Reshaping an antibody against the small subunit of molybdopterin converting factor

One glutamate, set in a loop of the target, is held by both chains of the starting antibody: VH meets its backbone, while VL offers it a tyrosine and a serine. The target is the small subunit of molybdopterin converting factor from Desulfosporosinus, possibly just one domain of it, and the binder is an antibody Fv. Every structure and outcome here is a prediction, with no binding measurements behind it.

Target sequence: MGSPIRNGGHIRLAIETLKGETDVRVTIKLFATFRDGRFKVEERELSEGTCVLDIIQPLNIKPEEIAICLLNGKDAKEHTVLKDGDTLALFPPVGGG

Starting design: VH: EVQLVESGGGLVQPGGSLRLSCAASGYTFTTHAIHWVRQAPGKGLEWIGGIWPNNGGTIFSPKFKGRFTISADTSKNTAYLQMNSLRAEDTAVYYCARTGGSGMFRYWGQGTLVTVSS VL: DIQMTQSPSSLSASVGDRVTITCRASSSDYYSILHWYQQKPGKAPKLLIYSFDNLKSGVPSRFSGSRSGTDFTLTISSLQPEDFATYYCQQHNYLTGLSTFGQGTKVEIK

The predicted pose of the binder on its target:
Amino acid sequence: MGSPIRNGGHIRLAIETLKGETDVRVTIKLFATFRDGRFKVEERELSEGTCVLDIIQPLNIKPEEIAICLLNGKDAKEHTVLKDGDTLALFPPVGGG
Amino acid sequence: EVQLVESGGGLVQPGGSLRLSCAASGYTFTTHAIHWVRQAPGKGLEWIGGIWPNNGGTIFSPKFKGRFTISADTSKNTAYLQMNSLRAEDTAVYYCARTGGSGMFRYWGQGTLVTVSS
Amino acid sequence: DIQMTQSPSSLSASVGDRVTITCRASSSDYYSILHWYQQKPGKAPKLLIYSFDNLKSGVPSRFSGSRSGTDFTLTISSLQPEDFATYYCQQHNYLTGLSTFGQGTKVEIK
Repeated sequence: MGSPIRNGGHIRLAIETLKGETDVRVTIKLFATFRDGRFKVEERELSEGTCVLDIIQPLNIKPEEIAICLLNGKDAKEHTVLKDGDTLALFPPVGGG
Repeated sequence: EVQLVESGGGLVQPGGSLRLSCAASGYTFTTHAIHWVRQAPGKGLEWIGGIWPNNGGTIFSPKFKGRFTISADTSKNTAYLQMNSLRAEDTAVYYCARTGGSGMFRYWGQGTLVTVSS
Repeated sequence: DIQMTQSPSSLSASVGDRVTITCRASSSDYYSILHWYQQKPGKAPKLLIYSFDNLKSGVPSRFSGSRSGTDFTLTISSLQPEDFATYYCQQHNYLTGLSTFGQGTKVEIK
């Protein structure tokens, strides 16, 4: 079986390479244990058509590890495409509720 | 402008080998994967495989694994399709394409024709 | 191994007609994403719609995509002369990394 798709190993595109492309600027928020070794909040410039799966693969977050996926505060799916100005929030399962 | 230009196509005898090139420009070569797609005369599109130039990782359609290899030279911003043990059914126009998000093929070259004939 | 079956293989239509093209996947899973392309003779394919129903920037709004289960539909609401072409769906699976094209649908002048 084949390997997972990788998009260049880098999420952020250089500004010069965006001539003729549409930029998508999004804010990514990670919660709880997803922050460990990563970040709390990061703004990224991404290619048109970028979806949640494109974000989580380089972060080594598997879809089944996500308890809550919010796009602009509303439930979203992993194949949901991100649009300019979107905020993505990812929450893992947590005990103690 | 993102541009992809294929070259290296031509006439080759069955059993022969051929290396196709995909020269990329207008973006940072290592930020996106390059894929190869072929189209036999009068037929549909057929995905062959792709490469991530940043690390050299490849993926292949199960149909093509073993006879075809994909490589990249980041100093030349060029991806390659090496085709071995060619058969008449490999006659096709070969395209390279650069990915966008969601696994789409955003930019395509013009194609290069490979004819496998005695 | 997901197979994509397009229907019809070809169709004849007049300018102004509503055209519907369907791709059916042999199976559907959470990691599968579908795109639509247009190809004219002697030219490379051109992306129209990505991720089921997102119109690529610069593509006319008469093109739309939809999904019902494993059936995916490309619709041209009012066919224009420049729309006579062959159309392909492409499925991509994030789990396997594999892509598959449908066999194509040729849209011809009636």

Numbering runs sequentially along each chain and follows no antibody scheme. Binder residues carry a VH or VL label, and all others belong to the target.

That glutamate is Glu48. At the start, CDR-H3 makes backbone hydrogen bonds with it and with Gly49, and VH Arg98 forms a salt bridge with Glu21. VL Tyr94 lies across Cys51 and the helical residues Leu53, Asp54 and Gln57, while other VL side chains cover Pro63, Glu78, His79 and Val81. Each step makes one swap in the best design so far.

The first step, VH W52D in CDR-H2, ranks higher than the start. The tryptophan rested against Asn7. With the much smaller aspartate the pose shifts, and this position meets Ile11 instead, as does VH Ile59, while VH Thr99 reaches Leu13. Aspartate is no natural partner for isoleucine, so the benefit may come from removing bulk and letting VH settle against these nonpolar residues. The swap is kept.

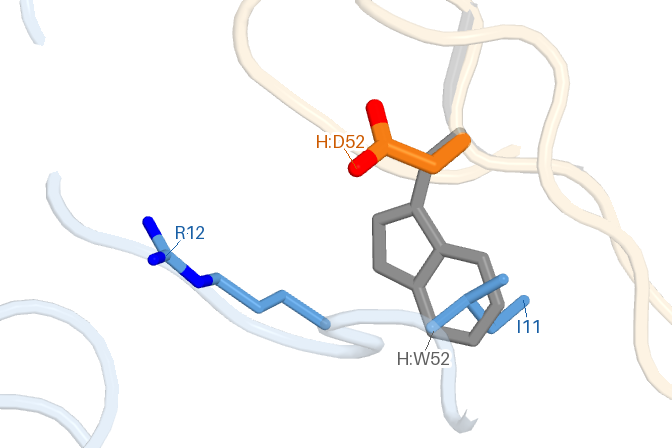
VH W52D near target Ile11 and Arg12, with the old binder laid onto the new pose, the old side chain gray, the new one orange and target residues blue. In every panel, a dashed line is a polar contact in that particular model; some don't hold up in repeat predictions, and the text doesn't count them.

With VH S102P in CDR-H3, the design is predicted to bind far more weakly. The serine hydrogen-bonded to the backbone of Gly49 and, through its own backbone, to Asp54. Proline has neither a hydroxyl nor a backbone NH, and it merely leans on Cys51. The pose moves, and the bonds from VH Gly101 to Glu48 and from VH His32 to Ser47 also disappear. New contacts with Gly49 and Glu78 apparently cannot replace this network, so the serine stays.

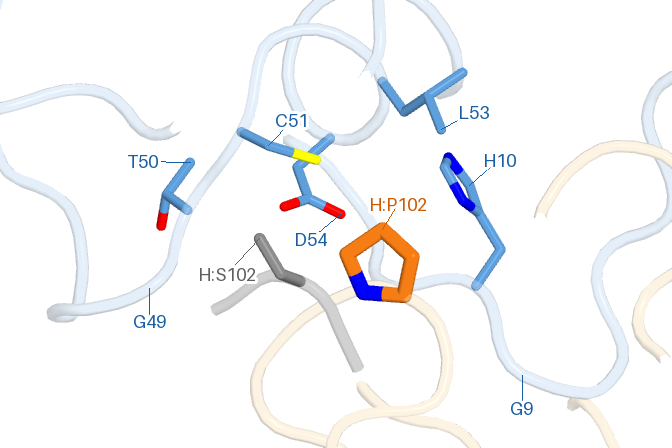
VH S102P beside target Gly49, Thr50, Cys51 and Asp54.

VL L95F in CDR-L3 ranks about level with the best design so far and is not adopted. The leucine's backbone bonded to His10, and the phenylalanine's bonds to Arg6. Both contacts use the main chain, which may be why the side chain matters little.

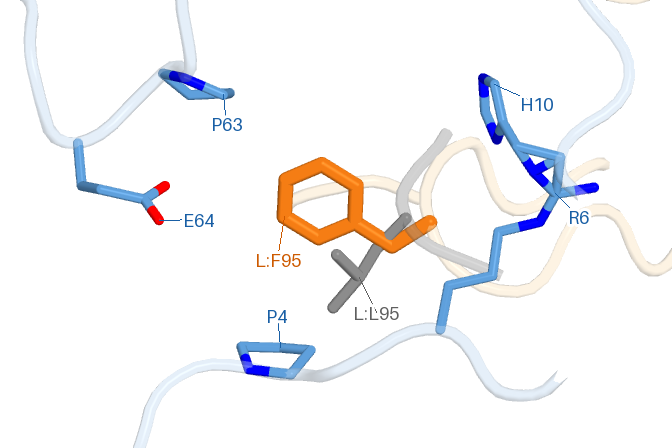
VL L95F with target Arg6 and His10 nearby.

Next, VH G103R is expected to enhance affinity. This CDR-H3 glycine had no lasting contact, whereas arginine lies against Leu13 and hydrogen-bonds to Gln57, a sensible use of a long aliphatic stem with a polar tip. The pose adjusts too: VL Tyr31 reaches Glu64, VL Ser51 bonds to the backbone of His79, and VL Tyr94 gains a backbone bond to Gln57. In exchange, VL Ile33 leaves His79, and hydrogen bonds from VL Tyr50 to Glu48 and VL Asn54 to Lys83 lapse. The gain may therefore reflect the whole rearrangement. The arginine is carried forward.

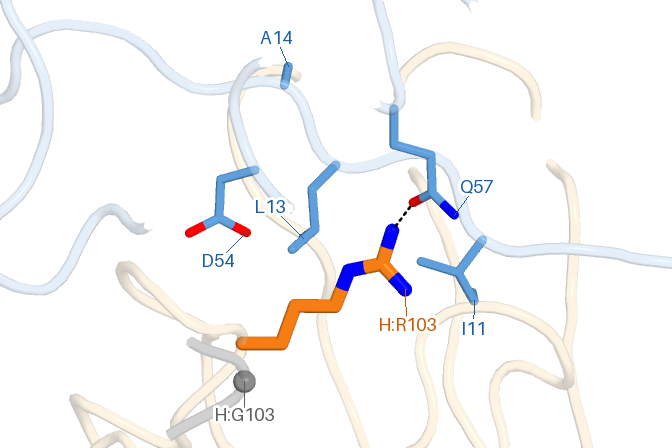
VH G103R among target Leu13, Asp54 and Gln57.

VH I51D in CDR-H2 leaves predicted binding essentially unchanged. The isoleucine only grazed Ile11. In a shifted pose the aspartate sits against it, and VH Asn54 bonds to Gln57. These additions bring no evident advantage, and the isoleucine remains.

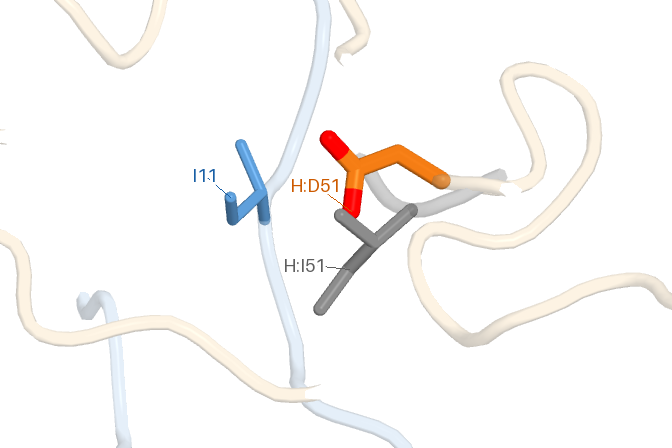
VH I51D next to target Ile11, with the old binder laid onto the new pose.

The swap VH Y107F, at the end of CDR-H3, is predicted to be harmless but no help. Tyrosine touched Glu21 and hydrogen-bonded to it, while phenylalanine, lacking the hydroxyl, hardly reaches it. That bond seems dispensable, though the swap is not kept.

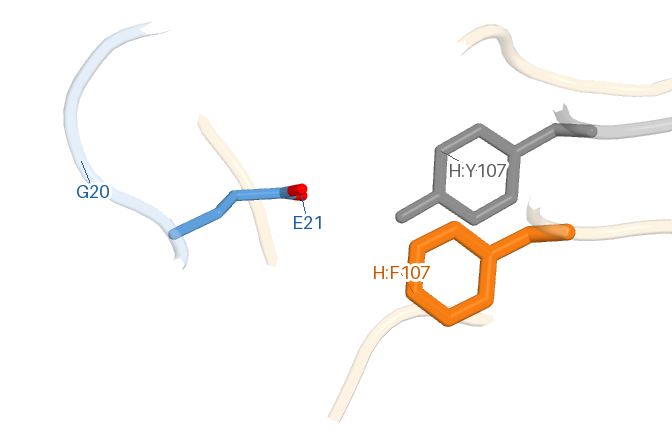
VH Y107F beside target Gly20 and Glu21.

VL T96V in CDR-L3 also ranks about the same and is set aside. Neither threonine nor the similarly shaped valine holds a contact with the target, so trading a hydroxyl for a methyl has little to act on.

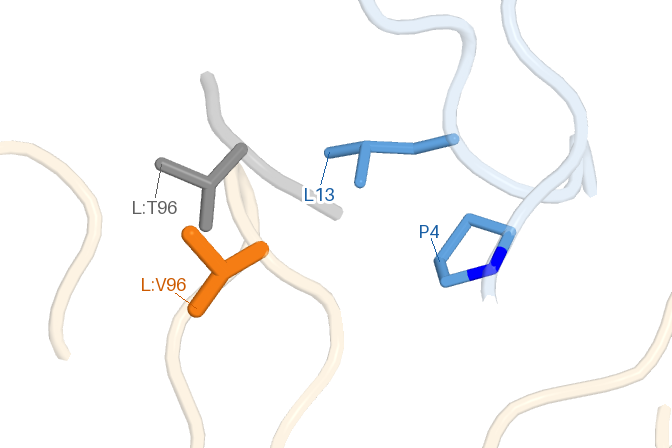
VL T96V shown with target Pro4 and Leu13.

The design with VL Y30R in CDR-L1 is expected to be a stronger binder. The tyrosine lay against Glu78. Arginine keeps that contact, adds a salt bridge to it, and extends along Pro63 and Glu64. A flexible, positively charged side chain suits a patch flanked by glutamates, which probably explains the gain. This becomes the best design so far.

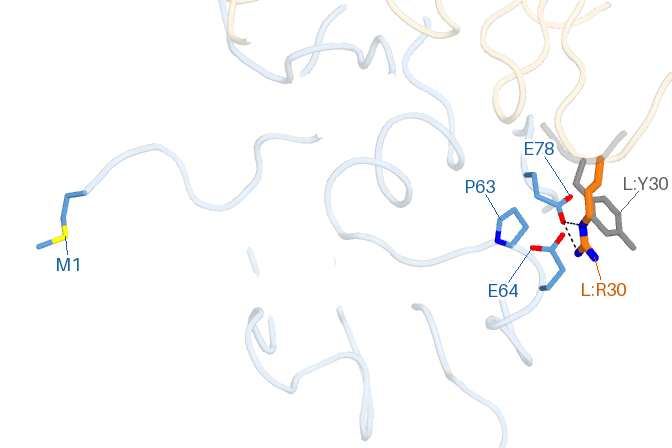
VL Y30R with target Pro63, Glu64 and Glu78.

VH T31I in CDR-H1 makes no real difference to the ranking and is dropped. Threonine only brushed Glu16 and Leu18, and isoleucine finds no stable partner. The pose shifts and VH His32 loses its bond to Ser47, suggesting that this bond is not essential by itself.

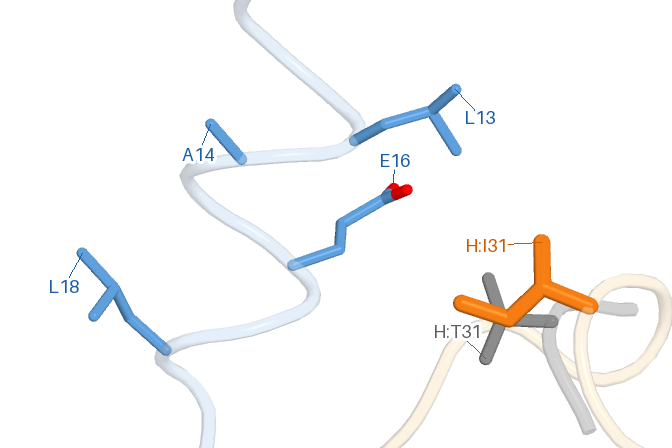
VH T31I near target Glu16 and Leu18.

For VH R106A in CDR-H3, the expected affinity is about the same. Arginine formed a salt bridge with Glu48, and alanine makes no steady contact. Perhaps the other partners of Glu48 suffice, or the bridge barely repays the cost of taking its charges out of water. The arginine is retained.

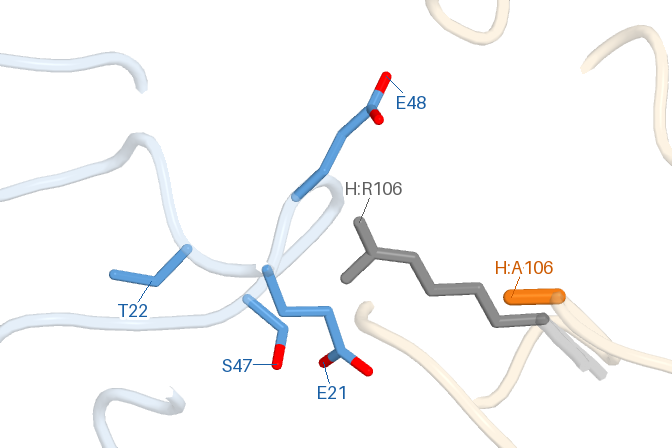
VH R106A near target Ser47 and Glu48.

VH G50T, in CDR-H2, is predicted to be neutral. Neither residue engages the target consistently, so the added side chain seems tolerated but idle, and the glycine stays.

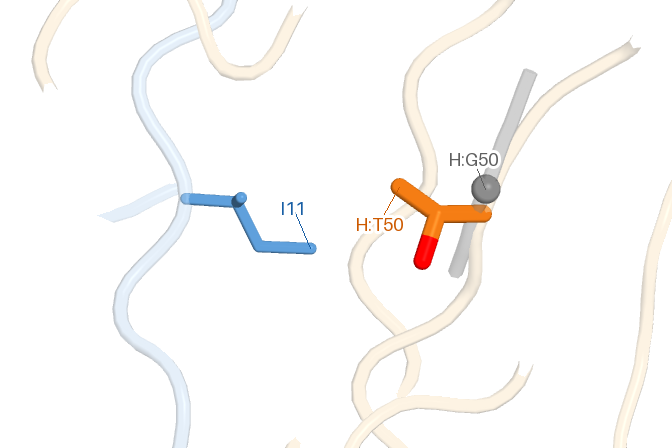
VH G50T shown with target Ile11.

VL K56Y in CDR-L2 ranks alongside the best design so far without replacing it. Lysine lay against Glu48 and formed a salt bridge with it. Tyrosine, in a shifted pose, keeps the contact without the charge. As with VH Arg106, an individual salt bridge to Glu48 appears expendable.

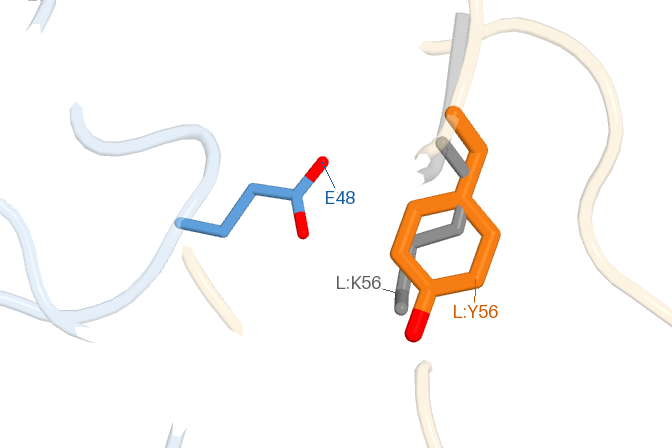
VL K56Y beside target Glu48.

VH Y107K is expected neither to enhance nor to reduce affinity appreciably. In the current design the tyrosine only skims Glu21, and lysine does the same despite its complementary charge and a shift in pose. An opposite charge nearby does not guarantee a salt bridge. The tyrosine stays.

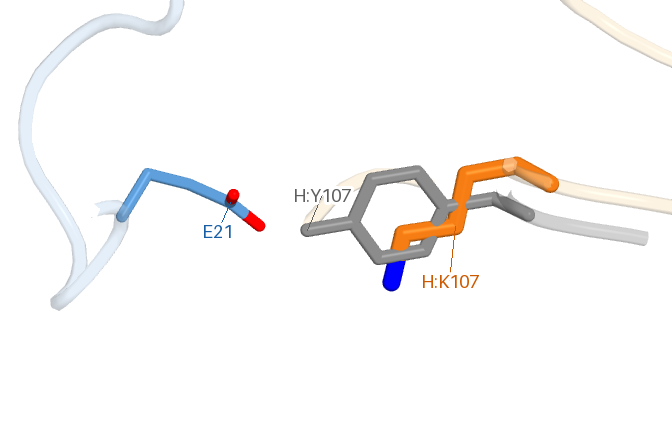
VH Y107K near target Glu21.

VL Y94T in CDR-L3 is predicted to be very harmful. Tyrosine covered Leu53, Asp54 and Gln57, bonding to Asp54 and, through its backbone, to Gln57. The short threonine scarcely reaches any of them. As the pose shifts, VH Ser102 loses its backbone pairing with Gly49, VH Arg103 its bond to Gln57, and VL Tyr31 its bond to Glu64. Fresh contacts with Asp54, Glu48 and His79 do not compensate. The tyrosine seems to brace the wider interface, and the swap is rejected.

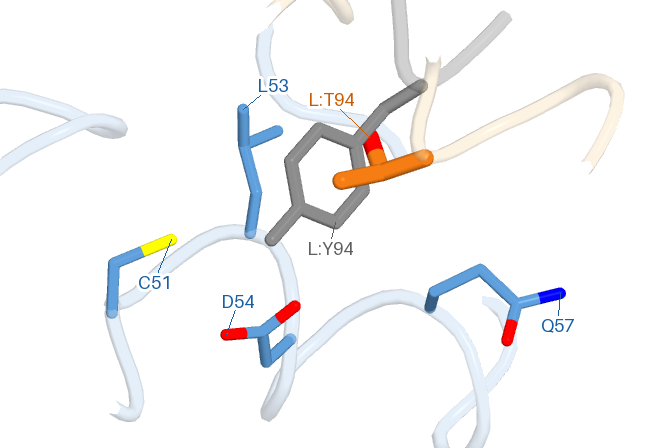
VL Y94T facing target Leu53, Asp54 and Gln57.

At the same position, VL Y94F ranks about the same as the tyrosine design and is not taken up. Phenylalanine gives up the hydrogen bond to Asp54, but covers Cys51, Leu53 and Asp54 and keeps the backbone bond to Gln57. The pose shifts, and VL Tyr50 regains its hold on Glu48. Set beside threonine, this suggests that the large ring matters more than the hydroxyl.

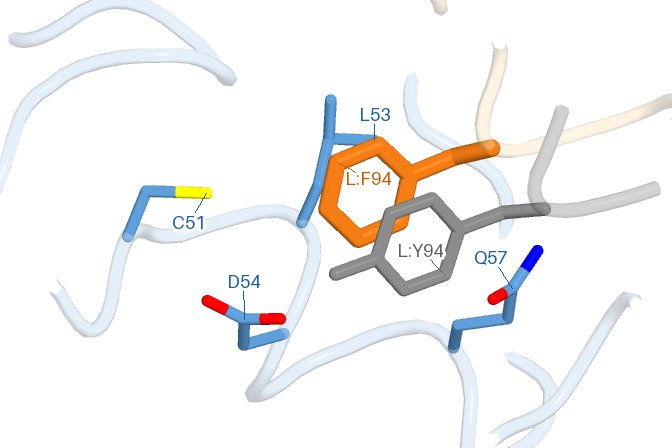
VL Y94F against target Cys51, Leu53, Asp54 and Gln57.

The best design overall combines VH W52D, VH G103R and VL Y30R. It ranks far higher than the start, and its interface is predicted with confidence.

Final design: VH: EVQLVESGGGLVQPGGSLRLSCAASGYTFTTHAIHWVRQAPGKGLEWIGGIDPNNGGTIFSPKFKGRFTISADTSKNTAYLQMNSLRAEDTAVYYCARTGGSRMFRYWGQGTLVTVSS VL: DIQMTQSPSSLSASVGDRVTITCRASSSDRYSILHWYQQKPGKAPKLLIYSFDNLKSGVPSRFSGSRSGTDFTLTISSLQPEDFATYYCQQHNYLTGLSTFGQGTKVEIK

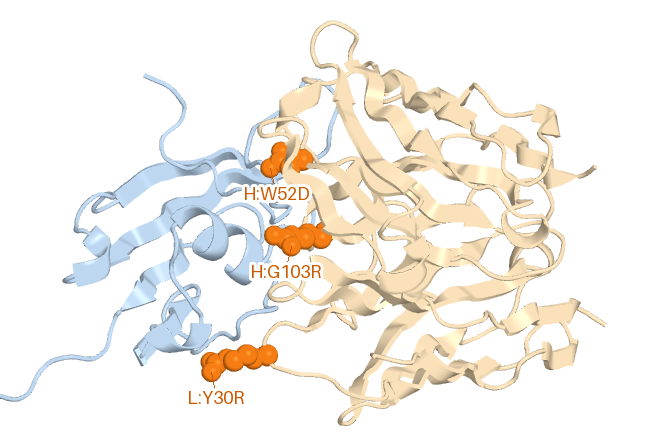
The final complex, with the target pale blue, the binder pale orange and the side chains that differ from the start as orange spheres.

The predictions favor a binder built around two anchors. One is CDR-H3 pairing with the backbone of Glu48 and Gly49, with serine at VH 102 supplying hydrogen bonds. The other is an aromatic ring at VL 94, tyrosine or phenylalanine, over the helix at Leu53 and Asp54. Around these, they favor arginine at VH 103 to reach Gln57 and at VL 30 to pair with Glu78. Aspartate is preferred to tryptophan at VH 52, possibly for its size, since it holds no notable contact in the final model.

The changes to avoid are proline at VH 102 and a short side chain such as threonine at VL 94. VH 107 tolerates quite different residues, and either salt bridge to Glu48 can be given up singly with little predicted cost. For all the partners that glutamate attracts, the modelled interface seems to depend more on the backbone pairing there and the ring on the neighboring helix.